Changing a minibinder against a Knr4/Smi1-like protein

The target, a Knr4/Smi1-like domain-containing protein from Bacillota: MEFKDGSIIYPLPDDTLLSEKEGKWRINLPETYKEFIKKYNGGTPIKDSFKCNSHVYAIDRFLCILKVTGERDDEYYDIGVVRTQLDERIVFDENLVGTELLPIAVLFAGDFVCLDYRNNVEEPVVCVWNHEESSDLNPITYIVSNSFEEFLNMLTE

The starting binder, 67 residues long: RLEKFQRQIDRYVAENDADALVFFRGSIDDEEFEALTRAEKRELAAMLKAGRKELRERVEERHRRRQ

The two are predicted to dock like this:
């Protein structure tokens, strides 16, 4: 899989950081996603396009996982920072026990691709979270694929 | 009564730990949570919302400073 030169964000996460995030987010990340993010943290893919809900979307960038945020220009692509900014618009219930939607890529125009754990905490599907239609405690999503691996395989130029 | 929760929330805000605020309910024993009145549960929700707002404002402030 090819990425725009200089788009990958360093340092790359290691298994220790990913395990820490799984604990903090109360989820298990797919093995295919963990292998992906350890190589291509925050990358902008050359094959950036996919269809969902009768629309063609383009990936601006995959979000990154950073150990330390703040005092760096690229923190705005960190998953944790994005979750903080979206706040209750990406959450279905104020009494969460685990992450339901985990944003993993930002799309042009401001929507996000998410891992969606609502129906299976071990095997999330992939969806688009729609920023215009969503509101506090009422995220609006459209299914894209049944797995992260399937999602990557559907990307085109 | 809610003072211990406020101190814990203040620590998470100081540590910039947004995830701890999001999942704060899971850190409370079920018996302890059920002992809260409806008004106390609403106050706790407001305290958490304020903590999350503070963390969002820190991100927004850093963004403004870089421009």
């Amino acid at each position: 899989m090819e990425f725009k030169d200089g788009s990958i964000i360093y340092p790359l996460p290691d298994d220790t950081l990913l395990s820490e995030k799984e604990g903090k987010w109360r989820i298990n990340l797919p093995e295919t996603y963990k292998e992906f993010i350890k190589k291509y943290n925050g990358g902008t893919p050359i094959k950036d396009s996919f269809k969902c809900n009768s629309h063609v979307y383009a990936i601006d960038r995959f979000l990154c996982i950073l150990k330390v945020t703040g005092e760096r220009d690229d923190e705005y692509y960190d998953i944790g920072v994005v979750r903080t900014q979206l706040d209750e618009r990406i959450v279905f219930d104020e009494n969460l026990v685990g992450t339901e939607l985990l944003p993993i890529a930002v799309l042009f125009a401001g929507d996000f691709v998410c891992l969606d754990y609502r129906n299976n905490v071990e095997e999330p599907v992939v969806c688009v979270w729609n920023h215009e239609e969503s509101s506090d405690l009422n995220p609006i999503t459209y299914i894209v694929s049944n797995s992260f691996e399937e999602f990557l395989n559907m990307l085109t130029e | 009564r809610l003072e211990k929760f406020q101190r814990q929330i203040d620590r998470y805000v100081a540590e910039n730990d947004a995830d701890a605020l999001v999942f704060f309910r899971g850190s409370i024993d079920d018996e302890e949570f059920e002992a809260l009145t409806r008004a106390e549960k609403r106050e706790l929700a407001a305290m958490l919302k304020a903590g999350r707002k503070e963390l969002r404002e820190r991100v927004e402030e850093r963004h403004r400073r870089r421009q």

The site spans helical target residues, including K24, W25, Y76 and T84, and loops around R72, D87 and V97. The starting binder meets it mainly through helices 2 and 4. Residues below are the binder's unless marked as the target's. Every structure and binding effect here is computed, and none is measured.

1. Q: Can the variant with N16Q and R66D out-bind the starting design? A: No, it is predicted to fall far short. In helix 4, R66 forms salt bridges with target D73 and E75, whereas D66 puts a negative charge beside target D73. Loop residue Q16 gains a backbone hydrogen bond to target T69. Repulsion is a plausible cause, but neither change is tested alone.

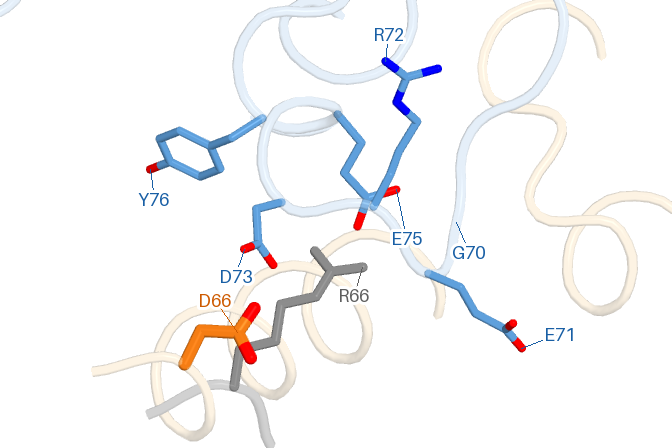
R66D near target R72, D73, E75 and Y76, with the old side chain gray, the new one orange and target residues blue. Here and below, any dashes link polar atoms that lie close in one sampled model; the discussion ignores those that don't recur across predictions.

2. Q: Is the A45H variant predicted to bind more strongly? A: Yes, it appears to. A45, in helix 4, only grazes target E94. The longer, polar histidine hydrogen-bonds to target E88 and E94, which probably explains the gain. A45H is carried forward.

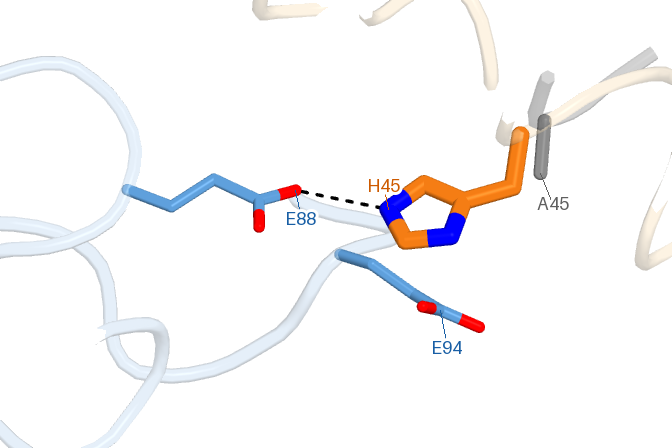
A45H with target E88 and E94.

3. Q: Which way does L55I shift predicted affinity? A: Neither way; it is likely unchanged. Both leucine and isoleucine merely brush target T84 from helix 4. The change is not kept.

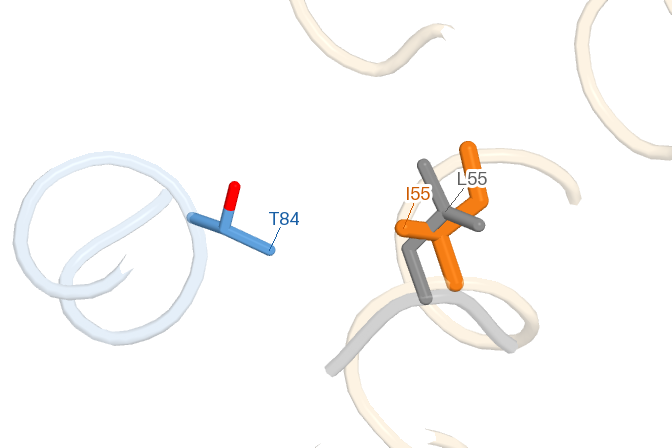
L55I with target T84.

4. Q: How does N16D look for binding? A: Unremarkable, with predicted binding unchanged. Neither side chain makes lasting contact with the target from this loop, so the added charge seems to have no partner. N16 stays.

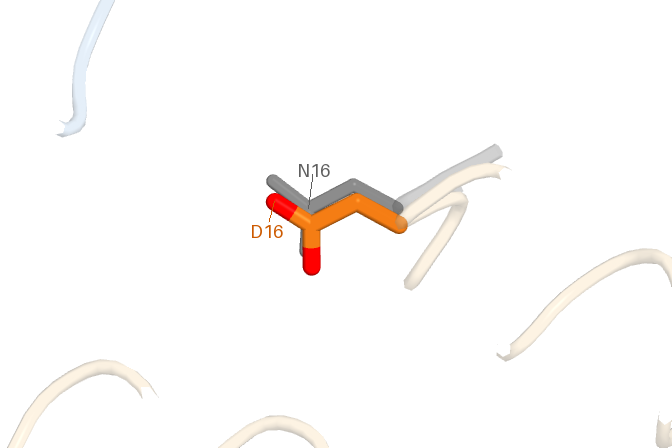
N16D, with no target residue close enough to draw.

5. Q: What happens to predicted affinity with D19F? A: It falls steeply, and the variant cannot be placed reliably on the target. D19, in helix 2, hydrogen-bonds to target W25 and forms a salt bridge with target R83. A bulky, nonpolar ring can do neither, which may be why. D19 stays.

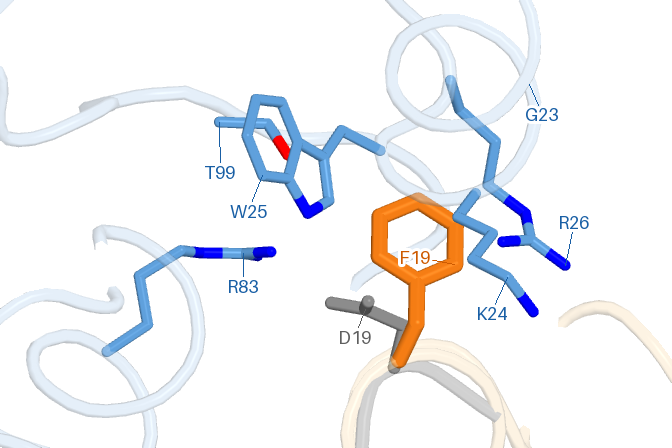
D19F laid onto the earlier design's pose, near target K24, W25 and R83.

6. Q: If L55P were made, would binding suffer? A: Yes, predicted binding would suffer badly, leaving no dependable model of the complex. L55's faint contact with target T84 cannot explain this. More likely, proline distorts helix 4, since it lacks the backbone NH that a helix needs. It is discarded.

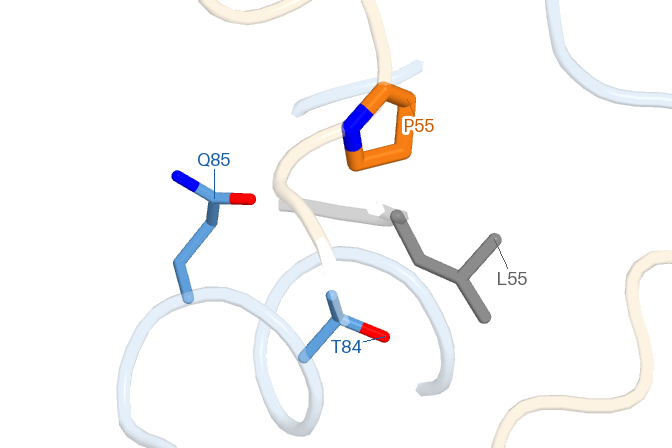
L55P laid onto the earlier design's pose, near target T84 and Q85.

7. Q: Can the R56L variant out-bind the best design so far? A: No, it is predicted to fall far short. From helix 4, R56 lies against target T84 and Q85 and forms a salt bridge with target D87. Leucine retains only the contact with target Q85, apparently too little to replace what is lost. R56 stays.

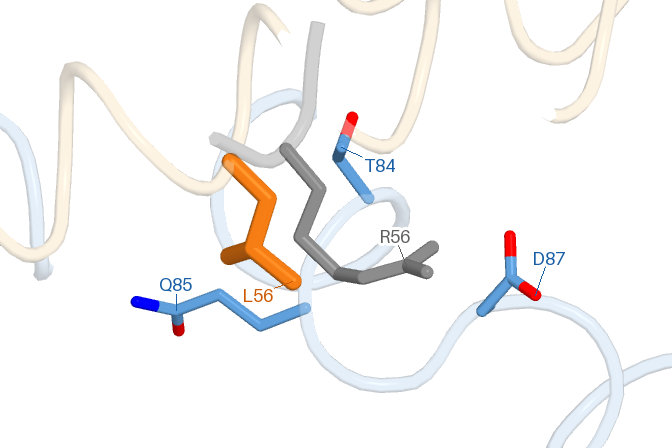
R56L with target T84, Q85 and D87.

8. Q: Is the F23N variant predicted to bind more strongly? A: Yes, it appears to. F23, in helix 2, rests against target W25, R26 and the loop from L96 to T99. Asparagine gives up most of this but hydrogen-bonds to target R83 and the backbone of target K24. A small polar group may suit these partners better than a ring does. F23N is carried forward.

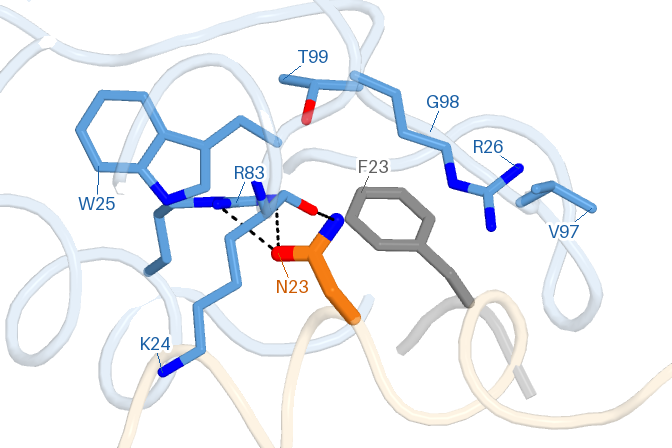
F23N with target K24, W25, R26, R83 and V97 to T99.

9. Q: Which way do K49L and L55H together shift predicted affinity? A: Upward; it likely rises. Both sit in helix 4. L49 gives up lysine's salt bridges with target D87, E88 and D136 but still touches target E88. H55 settles against target V81 and T84 and hydrogen-bonds to the threonine, which leucine cannot do. The credit cannot be divided, and both changes are carried forward.

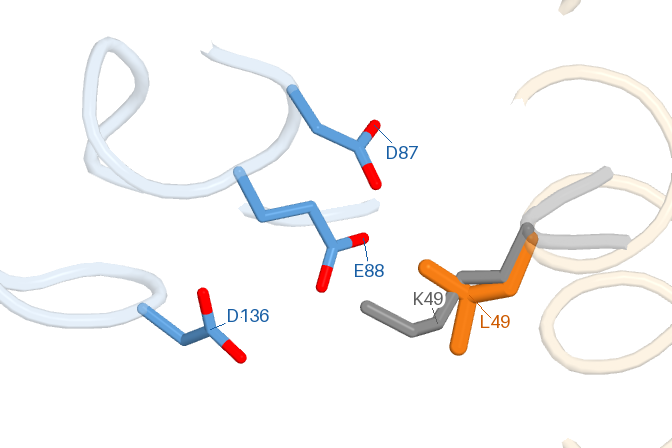
K49L with target D87, E88 and D136.

10. Q: How does G26Q look for binding? A: Unremarkable, with predicted binding about level. The backbone of G26, in helix 2, hydrogen-bonds to target R26. Glutamine bonds instead to the backbone of target K24 and G98 and leans on target R26 and V97. The contacts do not explain why this brings no gain. G26 stays.

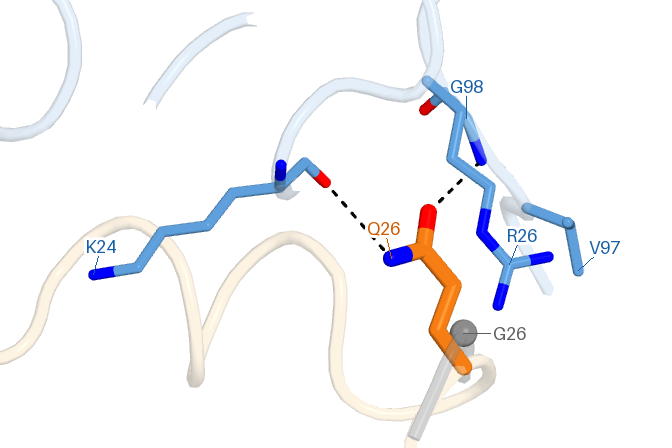
G26Q with target K24, R26, V97 and G98.

11. Q: What happens to predicted affinity with R25K? A: It falls. From helix 2, R25 lies along target N95, L96 and V97. Lysine trades this for a hydrogen bond to the backbone of target E94. The charge is the same, so arginine's reach and broad, flat tip probably matter. R25 stays.

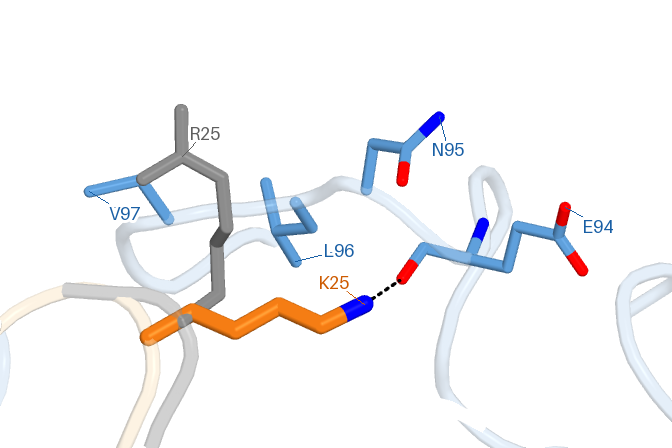
R25K with target E94, N95, L96 and V97.

12. Q: If R52L were made, would binding suffer? A: Yes, predicted binding would suffer greatly. R52, in helix 4, forms salt bridges with target D87 and E88. Leucine touches target T84 and F92 instead, and H45 loses its hydrogen bond to target E88. Nonpolar contact seems a poor substitute beside this acidic pair. R52 stays.

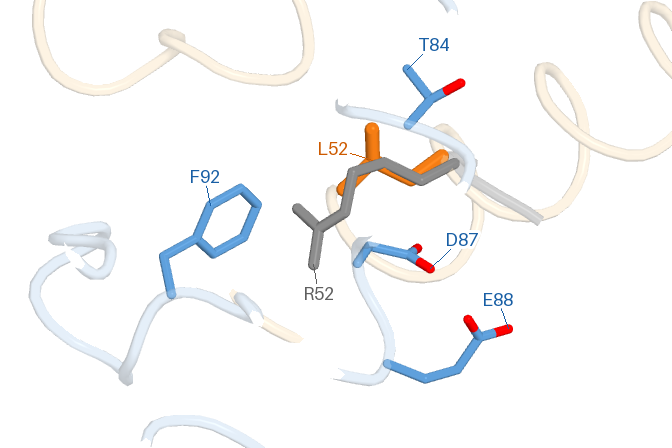
R52L with target T84, D87, E88 and F92.

13. Q: Can the R66Y variant out-bind the best design so far? A: No, it is predicted to tie. Tyrosine loses the salt bridges with target D73 and E75, but still rests on target R72 and D73 and hydrogen-bonds to the backbone of target R72. Positive charge therefore seems dispensable here when those contacts survive. R66 stays.

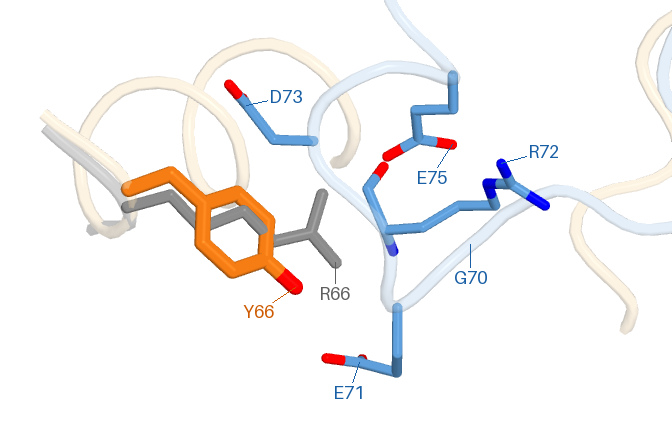
R66Y with target G70, R72, D73 and E75.

14. Q: Is the H63W variant predicted to bind more strongly? A: No, it appears comparable. Either aromatic side chain meets target Y76 from helix 4, and the larger one finds no new partner. H63 stays.

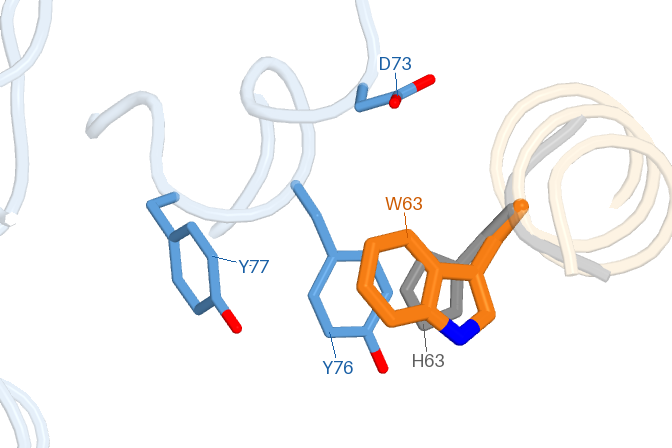
H63W with target D73, Y76 and Y77.

15. Q: Which way do R25E and E60A together shift predicted affinity? A: Downward; it likely drops. E25 only skims target E94, L96 and V97, losing arginine's close fit to that loop. In helix 4, A60 loses a marginal contact with target Q85. Given R25K, position 25 is the likelier cause, though this pair does not isolate it. Neither change is kept.

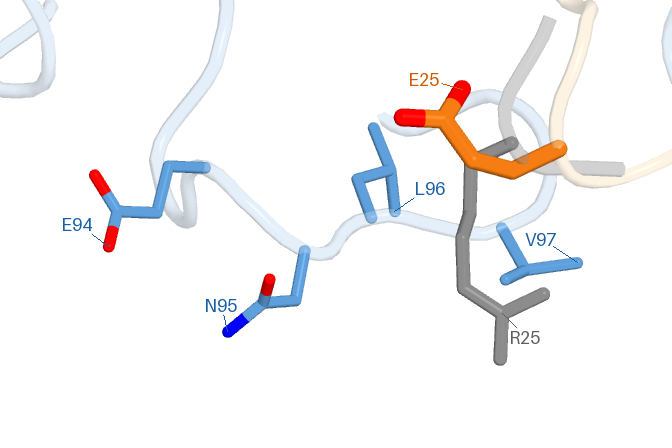
R25E with target E94, N95, L96 and V97.

16. Q: How do N23D and V59W together look for binding? A: Very poor; predicted binding deteriorates sharply, and the binder's placement becomes uncertain. Aspartate lacks the amide NH that N23 can donate to the backbone of target K24. Tryptophan may crowd the spot where V59, in helix 4, fits against target Y76 and V81. Either could be responsible, and both are dropped.

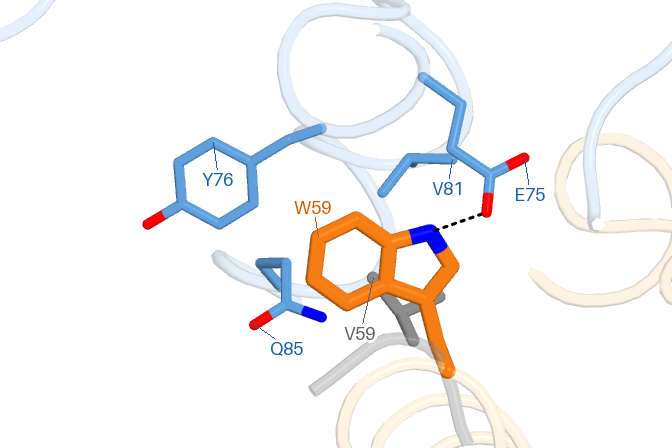
V59W with target E75, Y76, V81 and Q85.

17. Q: What happens to predicted affinity with L49I and R56F together? A: It holds steady. I49 touches target E88 as leucine does. F56 loses the salt bridge with target D87 but spreads over target Y76, V81, T84 and Q85. That broad contact may compensate in a way R56L's could not, although the surrounding design also differs. Neither change is kept.

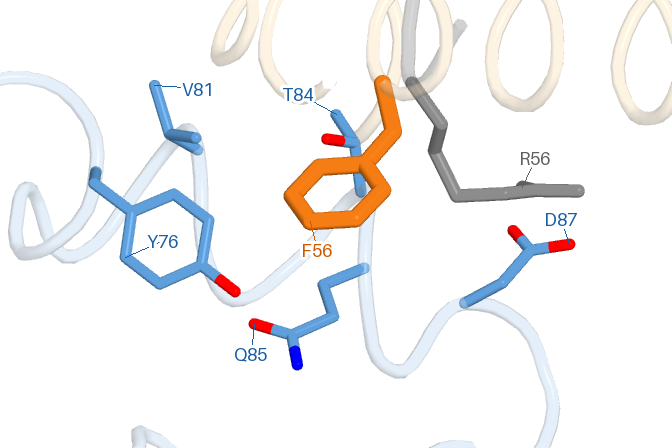
R56F with target Y76, V81, T84, Q85 and D87.

The best design overall comes from step 9 and carries F23N, A45H, K49L and L55H. It is predicted to bind far better than the start, and its interface is modelled with confidence.

Its sequence: RLEKFQRQIDRYVAENDADALVNFRGSIDDEEFEALTRAEKRELHAMLLAGRKEHRERVEERHRRRQ

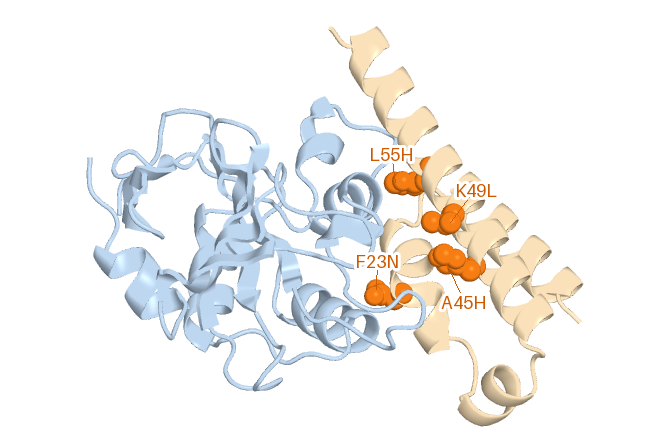
The final complex, with the target pale blue, the binder pale orange and side chains that differ from the start as orange spheres.

What does this target want from a binder? Along helix 4, the predictions favor arginine at 52 facing target D87 and E88, and histidine at 45 hydrogen-bonding nearby. They also favor leucine at 49 together with histidine at 55, which reaches target T84. Position 56 appears to need broad contact around target T84 and Q85, from arginine or possibly phenylalanine. Toward the helix's end, valine at 59 and an aromatic residue at 63 meet target Y76, while either arginine or tyrosine serves at 66.

In helix 2, the predictions favor aspartate at 19 near target W25, asparagine at 23 bonding to target K24 and R83, and arginine at 25 along target N95 to V97.

They disfavor proline within helix 4, phenylalanine at 19, lysine at 25, and leucine at 52 or 56. Glutamate at 25, aspartate at 23 or 66, and tryptophan at 59 are also suspect, though each is tried only alongside another change.